Substitutions in a minibinder designed against calponin/transgelin

Target, calponin/transgelin from Protostomia: MQPRNKQQEQEVLDWIAGVLGEKLPPGAYEDVLKDGVVLCKLANKLAPGSIKKIQERGTNFQLMENVQRFQAAIKKYGVPEEEIFQTADLFERRNIPQVTLCLYSLGRIHSSYLSNSVNLVG

Starting minibinder, 75 residues: SREERRRFLERQLEELYRGYSRRERPLLRRMRFLSRKGGKEAEKAFEEVYKAFAKLEATHRIQRRKIYRELRALD

Here is the predicted structure of the unmutated complex.
């Protein structure tokens, strides 16, 4: 298990805030991400329409559903499944470094689409 | 051959995902039902189902990583 890297966590949060064009909720890195709302908004910004319903409030299960919808959306977007964090990695804080690696992978995939879109006009 | 081994591993991966989906679905359905019902008994039952779900996820990751490791070794 990799140790947590606070610089990488802040870089991820800064990237997400930039993509969303808004400030993120206050709190610790894992608490900002835990309810899945920020993550689902991110997925919708990267691929509009990929998540039809985001539970901004609700039971722990409804918030867990947000995280699962995010996982499915980024898998379809192109993140390799072995790089996608599992629900318990975030919800129970079992492997926060895996959450961060997943979000870096998502950022790489997004960046490659931007480059390829410019080059694929024909 | 390497291509035959790759096809075998890819089929094993497909079967793994199918089995996971089959086991995951009733756990998610039950968690959704229990979360809507509410109350101390439902919350206790929810925690039991969530433990089973978390174990299913962890087992799936271990099994999936084994197959991917073998696939990567063929490259």
């Amino acid at each position: 298990m990799q140790p947590r890297n606070k610089q990488q966590e802040q870089e991820v949060l800064d990237w997400i805030a930039g993509v969303l064009g808004e400030k993120l909720p206050p709190g610790a890195y894992e608490d900002v991400l835990k309810d899945g709302v920020v993550l689902c908004k991110l997925a919708n910004k990267l691929a509009p329409g990929s998540i039809k319903k985001i539970q901004e409030r609700g039971t722990n299960f409804q918030l867990m559903e947000n995280v699962q919808r995010f996982q499915a959306a980024i898998k379809k977007y192109g993140v390799p499944e072995e790089e996608i964090f599992q629900t318990a990695d975030l919800f129970e804080r079992r492997n926060i470094p895996q959450v961060t690696l997943c979000l870096y992978s998502l950022g790489r995939i997004h960046s490659s689409y931007l480059s390829n879109s410019v080059n694929l006009v024909g | 051959s390497r291509e035959e081994r790759r096809r075998f591993l890819e089929r094993q991966l497909e079967e793994l995902y199918r089995g996971y989906s089959r086991r995951e679905r009733p756990l998610l359905r039950r968690m959704r039902f229990l979360s809507r019902k509410g109350g101390k008994e439902a919350e206790k039952a929810f925690e039991e189902v969530y433990k089973a779900f978390a174990k299913l996820e962890a087992t799936h990751r271990i099994q999936r990583r084994k197959i991917y490791r073998e696939l990567r070794a063929l490259d």

In the starting complex, binder M31, R32 and S35 on helix 1 and F46 on helix 2 surrounded target F61. Further along helix 2, binder Y50 met target M64 and E92, binder E57 lay against target Q86, T87 and A88, and binder R61 and R64 formed salt bridges with target D89 and E81, respectively. All structures and effects described here were predicted by a model, and binding was never measured. Each variant was compared with the parent sequence, meaning the best design up to that point.

E57L was predicted to impair binding. The glutamate on helix 2 had hydrogen-bonded to target T87 and to the backbone of T87 and A88; with leucine, the binder could not be placed reliably. A hydrocarbon side chain cannot accept hydrogen bonds, which probably explained the loss.

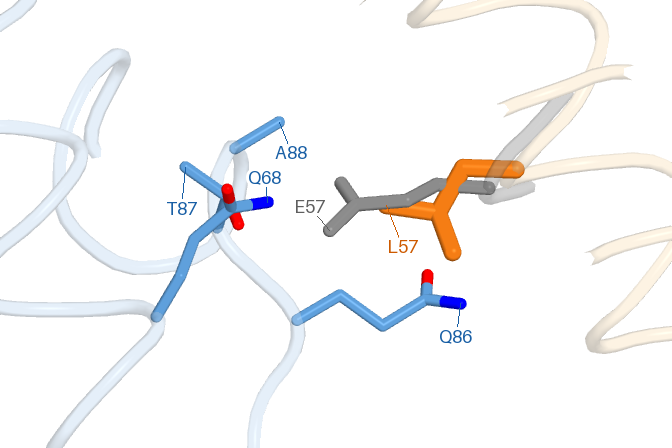
E57L laid onto the parent's pose near target Q86, T87 and A88, with the old side chain gray, the new one orange and target residues blue. Each close-up shows one of several predicted models, with close polar atoms joined by dashes; the description keeps to bonds found in a majority of the models.

With R64Q, computed binding went up. The arginine on helix 2 had formed a salt bridge with target E81, whereas glutamine rested against both E81 and E82. Binder R61 also lost its salt bridge to target D89, so fit may have mattered more here than charge pairing. The substitution was kept.

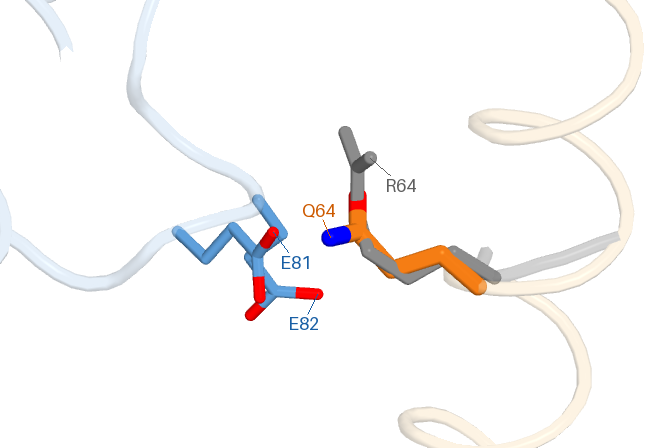
R64Q beside target E81 and E82.

A58L had a positive predicted effect and entered the parent sequence. Alanine on helix 2 had only grazed target Q86, while leucine reached target loop residue R94, plausibly covering the nonpolar part of its side chain. Binder R61 also gained a hydrogen bond to the backbone of target E81.

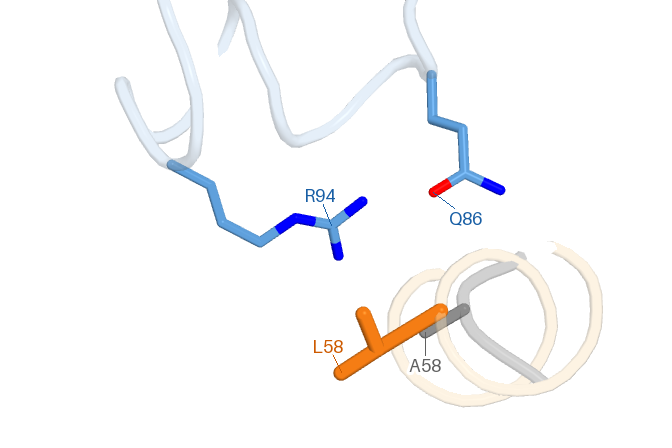
A58L with target Q86 and R94.

H60Y was predicted to improve binding and was carried forward. Histidine on helix 2 had made little contact with target E81, but tyrosine lay against it and formed a hydrogen bond. Its longer reach and hydroxyl donor apparently suited the carboxylate, outweighing the loss of the bond from binder R61 to the E81 backbone.

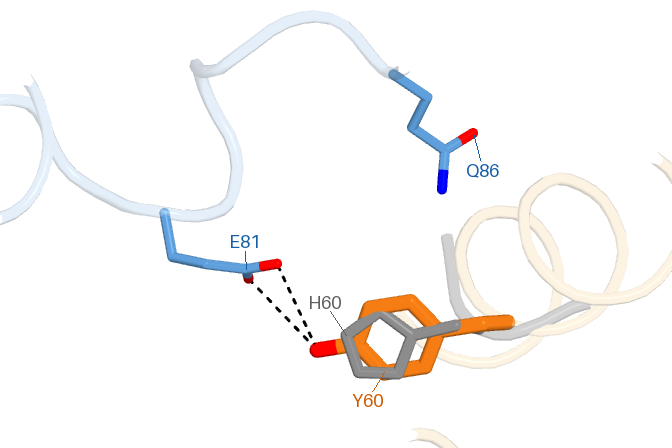
H60Y near target E81 and Q86.

R61S was expected to reduce affinity. In the parent, this arginine hydrogen-bonded to the backbone of target E82 and I84; serine retained only contact with target Q86, presumably being too short to reach the carbonyls. Hydrogen bonds from the binder E57 backbone to target Q86 and from binder R65 to target Q98 also disappeared.

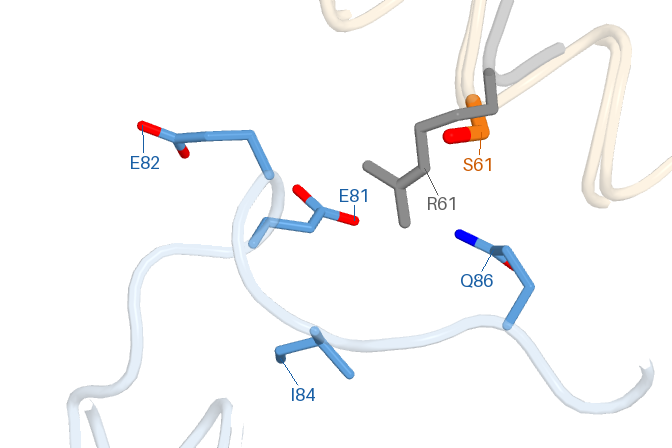
R61S with target E82, I84 and Q86.

R32K left computed binding about the same and was not adopted. Lysine on helix 1 stayed against target F61 but lacked the arginine's salt bridge to target E65, suggesting that this charge pair contributed little.

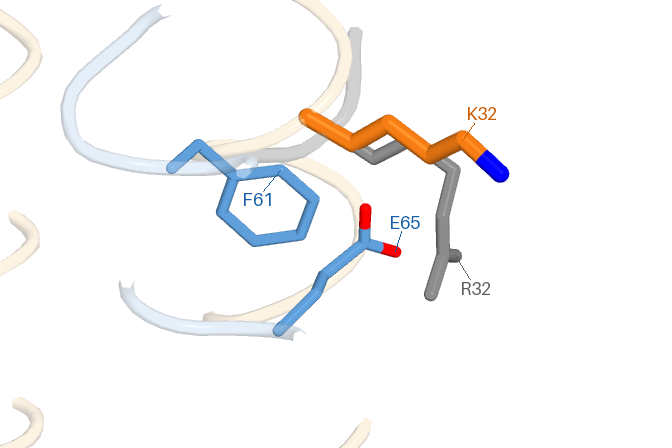
R32K beside target F61 and E65.

The predicted effect of L28M was roughly neutral, so leucine stayed. On helix 1, leucine had only brushed target F61, M64 and Q68, and methionine made fuller contact with each. The similarly sized nonpolar side chains seemed interchangeable despite that difference.

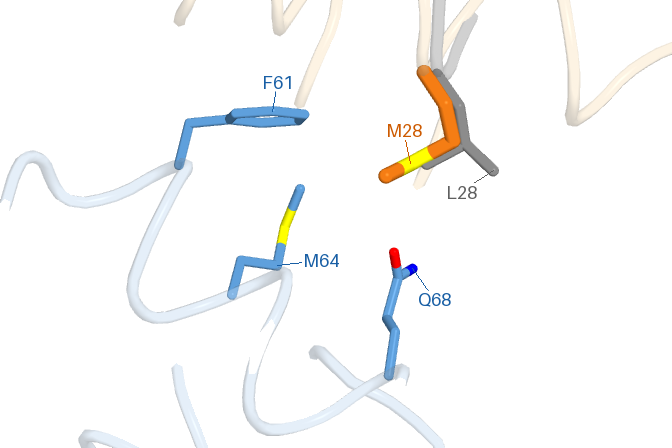
L28M with target F61, M64 and Q68.

With L28S, computed binding went down sharply. Although the leucine had been only lightly engaged with the target, the serine variant yielded no dependable model of the complex. Nonpolar bulk here may have supported the binder's helices or sheltered the neighbouring interface.

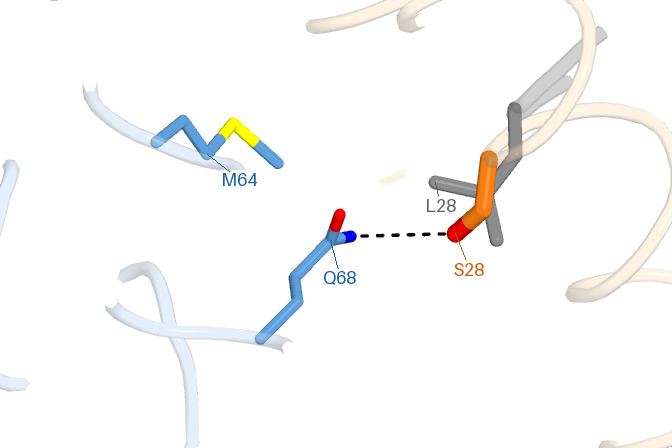
L28S near target M64 and Q68.

L28T was predicted to diminish binding greatly. Threonine made no persistent target contact, the binder A54 backbone lost a hydrogen bond to target R94, and binder R61 no longer rested against target E82. Together with the serine and methionine results, this pointed to a need for a sizeable hydrophobic residue at position 28.

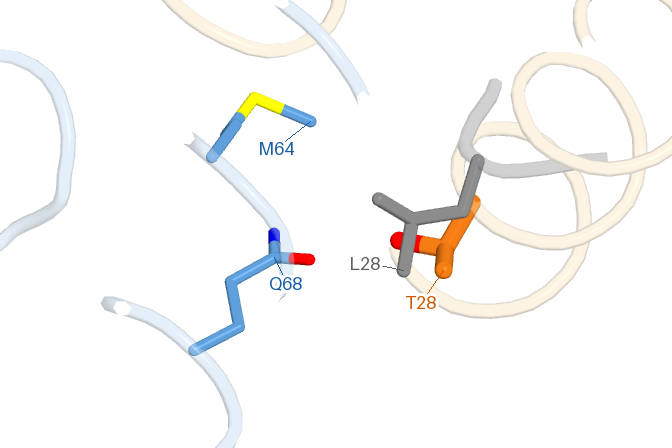
L28T near target M64 and Q68.

The combination of E57Q, L58E and Y68W on helix 2 had a strongly negative predicted effect. Binder Q57 kept the hydrogen bond to the target T87 backbone but lost those to the T87 side chain and the A88 backbone. Binder E58 exchanged leucine's packing for a salt bridge with target R94, and binder W68 touched target E82 without the tyrosine's hydrogen bond. Binder A54 and R61 also lost their bonds to target R94 and E82, respectively. A weakened hydrogen-bond network was a plausible cause, but no single substitution could be blamed.

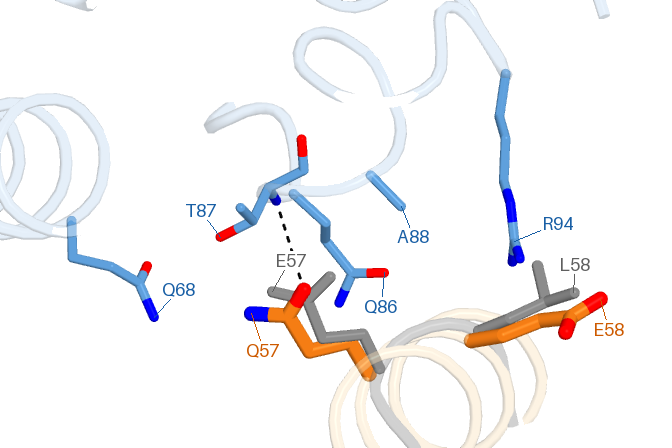
E57Q and L58E with target Q86, T87, A88 and R94.

R32H was predicted to impair binding. Histidine kept contact with target F61 and lost the salt bridge to target E65, just as the tolerated lysine had, so the contacts did not explain the difference. A long, flexible, positively charged side chain may have suited this position better than a short ring.

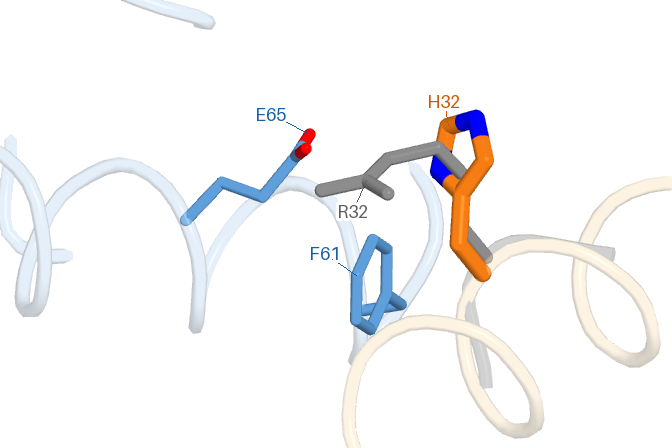
R32H beside target F61 and E65.

S35D was expected to enhance affinity and became part of the parent sequence. Serine on helix 1 had hydrogen-bonded to target loop residue T59 and touched target F61. Aspartate preserved both interactions and also packed against T59, suggesting that a slightly larger polar group filled this spot better.

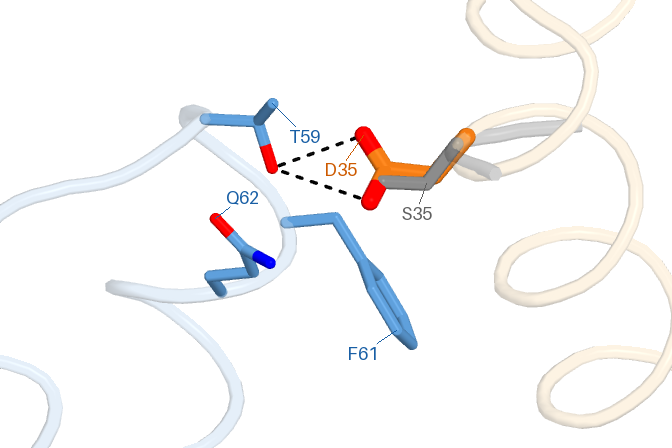
S35D with target T59, F61 and Q62.

When F46H, E57D and R61K were made together, computed binding went down steeply. The binder had no reliable placement, leaving the former contacts with target F61 and the target stretch from E82 to A88 unresolved. Histidine is more polar than phenylalanine, aspartate is shorter than glutamate, and lysine has fewer hydrogen-bond donors than arginine; any of these differences could have contributed.

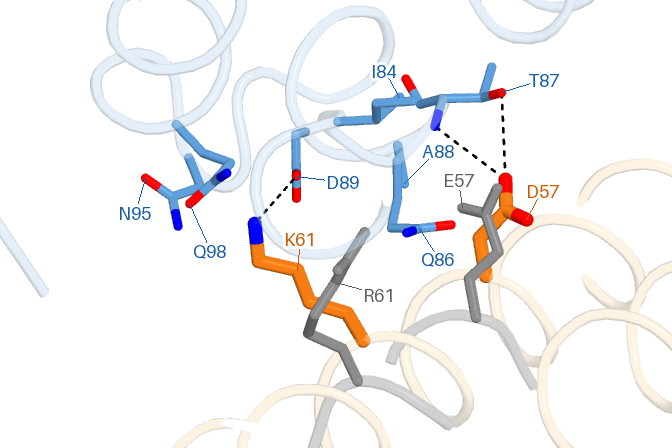
R61K and E57D near target I84, Q86, T87, A88 and D89.

P26A, F46Y and A54V were jointly predicted to boost binding, and all were retained. Position 26 on helix 1 had no lasting target contact before or after, while binder Y46 maintained the aromatic contact with target F61. On helix 2, V54 packed against target A88, whereas A54 had made a backbone hydrogen bond to target R94. Removing proline may have steadied the helix and valine may have improved the nonpolar fit, but their effects were not separated. Binder L28 also settled against target Q68.

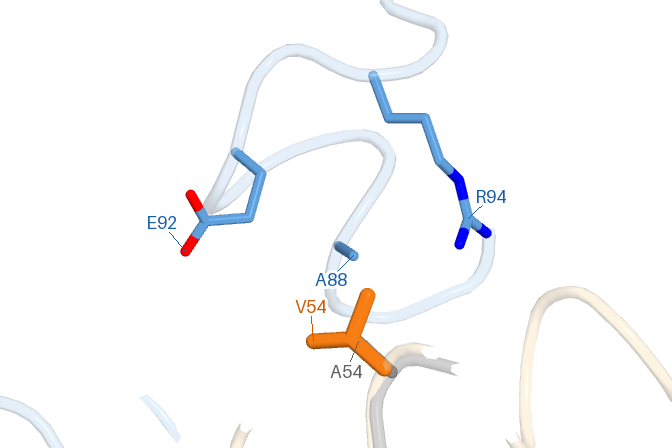
A54V with target A88, E92 and R94.

M31F was expected to reduce affinity substantially. Like methionine, phenylalanine on helix 1 contacted target F61 and M64. Binder Y46 gained a hydrogen bond to the target F61 backbone, but binder Y17 and L28 lost their packing against target E81 and Q68, respectively. These scattered changes suggested that the rigid ring shifted the binder where flexible methionine had fitted.

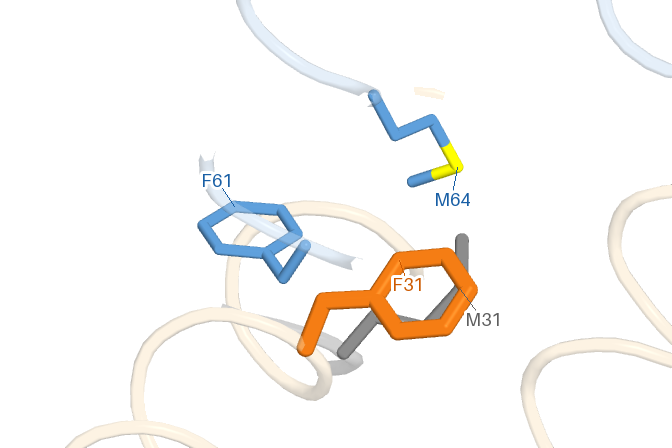
M31F beside target F61 and M64.

For F53Y, R61Y and Q64R together, the predicted effect was negative. On helix 2, Y53 traded packing against target M64 and T87 for hydrogen bonds to target Q68 and T87. Binder Y61 lost the bonds to the target E82 and I84 backbone, while binder R64 restored the salt bridge with target E81. Binder Y17 also lost a hydrogen bond to target K75, and binder Y60 its packing against E81. The result agreed with the earlier single substitutions at positions 61 and 64, leaving the effect of F53Y unknown.

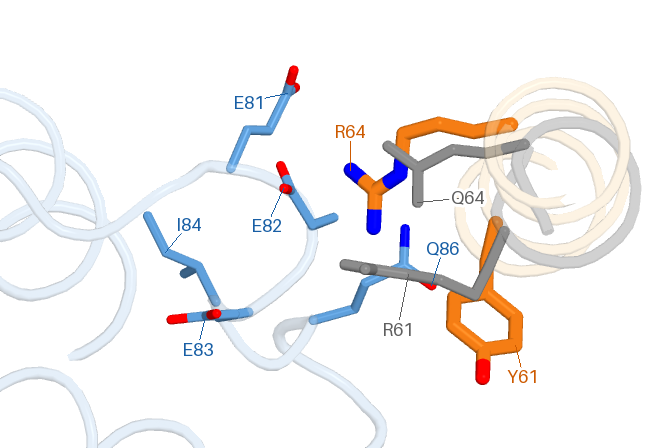
R61Y and Q64R with target E81, E82, I84 and Q86.

R61M was predicted to diminish binding. Methionine touched target Q86 but could not reproduce the hydrogen bonds to the target E82 and I84 backbone, and the binder E57 backbone lost its bond to Q86. Since a long side chain shared these losses with serine, the guanidinium group probably mattered as well as length.

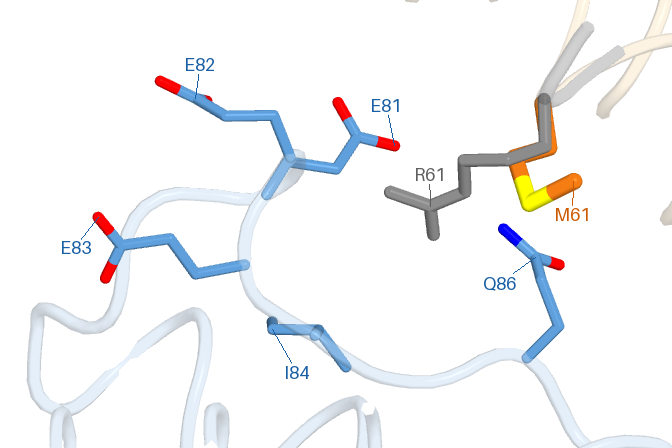
R61M with target E82, I84 and Q86.

The variant carrying M31R, Y46F and F53R was predicted to impair binding severely. In the parent, binder M31, Y46 and F53 together covered target F61, M64 and T87; the variant's position on the target was too uncertain to assign contacts. Phenylalanine had occupied position 46 in earlier parents, so the two charged arginines facing a largely nonpolar patch were the likelier cause, although neither was tested alone.

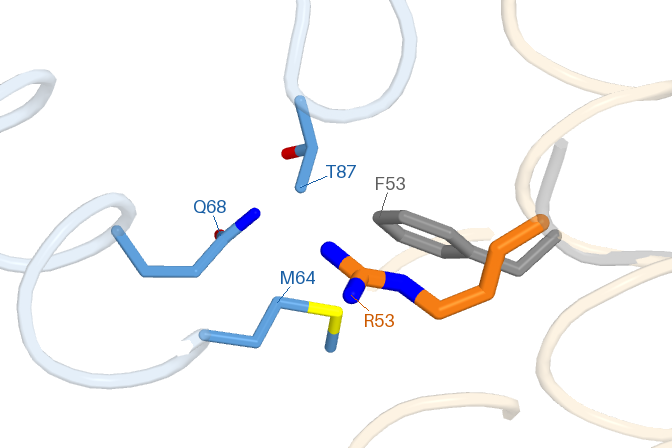
F53R laid onto the parent's pose near target M64, Q68 and T87.

With Q64N, computed binding went down. Glutamine in the parent hydrogen-bonded to target E81 and lay against target E82, whereas asparagine scarcely reached E81, suggesting that it was too short. Binder L28 also lost its packing against target Q68. Binder R61 gained a hydrogen bond to target Q86 and a salt bridge with target D89, but these did not compensate.

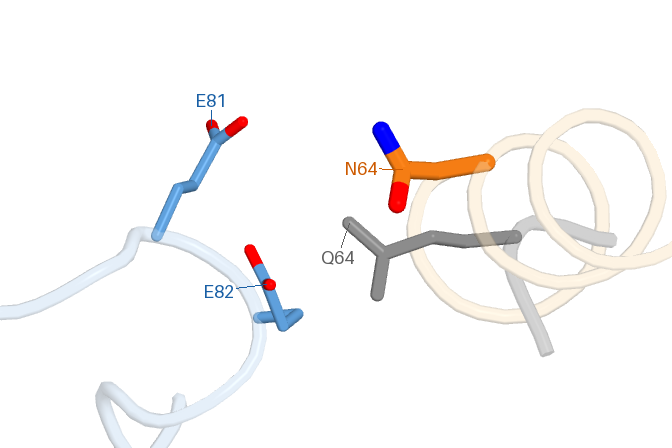
Q64N beside target E81 and E82.

The best design overall carried P26A, S35D, F46Y, A54V, A58L, H60Y and R64Q. Its predicted binding was far better than that of the starting minibinder, and its interface was modelled with confidence.

Final minibinder: SREERRRFLERQLEELYRGYSRRERALLRRMRFLDRKGGKEAEKAYEEVYKAFVKLELTYRIQQRKIYRELRALD

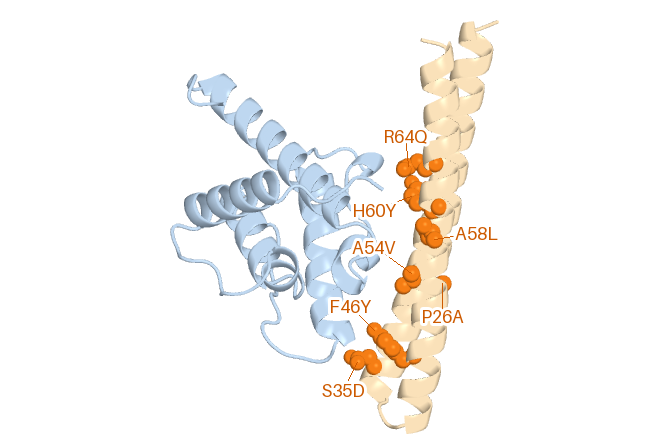
The whole final complex, with the target pale blue, the binder pale orange and side chains that differ from the start shown as orange spheres.

Around target F61 and M64, the predictions favored a nonpolar cover made of binder L28, M31, Y46, Y50 and F53. Position 28 accepted leucine or methionine but not small polar residues, and position 31 strongly preferred methionine to phenylalanine. At the edge of this patch, arginine or lysine suited binder position 32 better than histidine, and aspartate at position 35 fitted against target T59.

Along the target stretch from E81 to A88, the predictions favored hydrogen bonds to the target backbone, made by glutamate at binder position 57 and arginine at 61; every variant that replaced either fared worse. They also favored tyrosine at binder position 60 and glutamine at 64 beside target E81, and leucine at 58 against target R94. The changes they disfavored included arginine or asparagine at binder position 64 and, on the evidence of a combined variant, arginines at 31 and 53. Across the site, salt bridges were a poor guide to computed binding, and side-chain reach, nonpolar fit and well-placed hydrogen bonds appeared to matter more.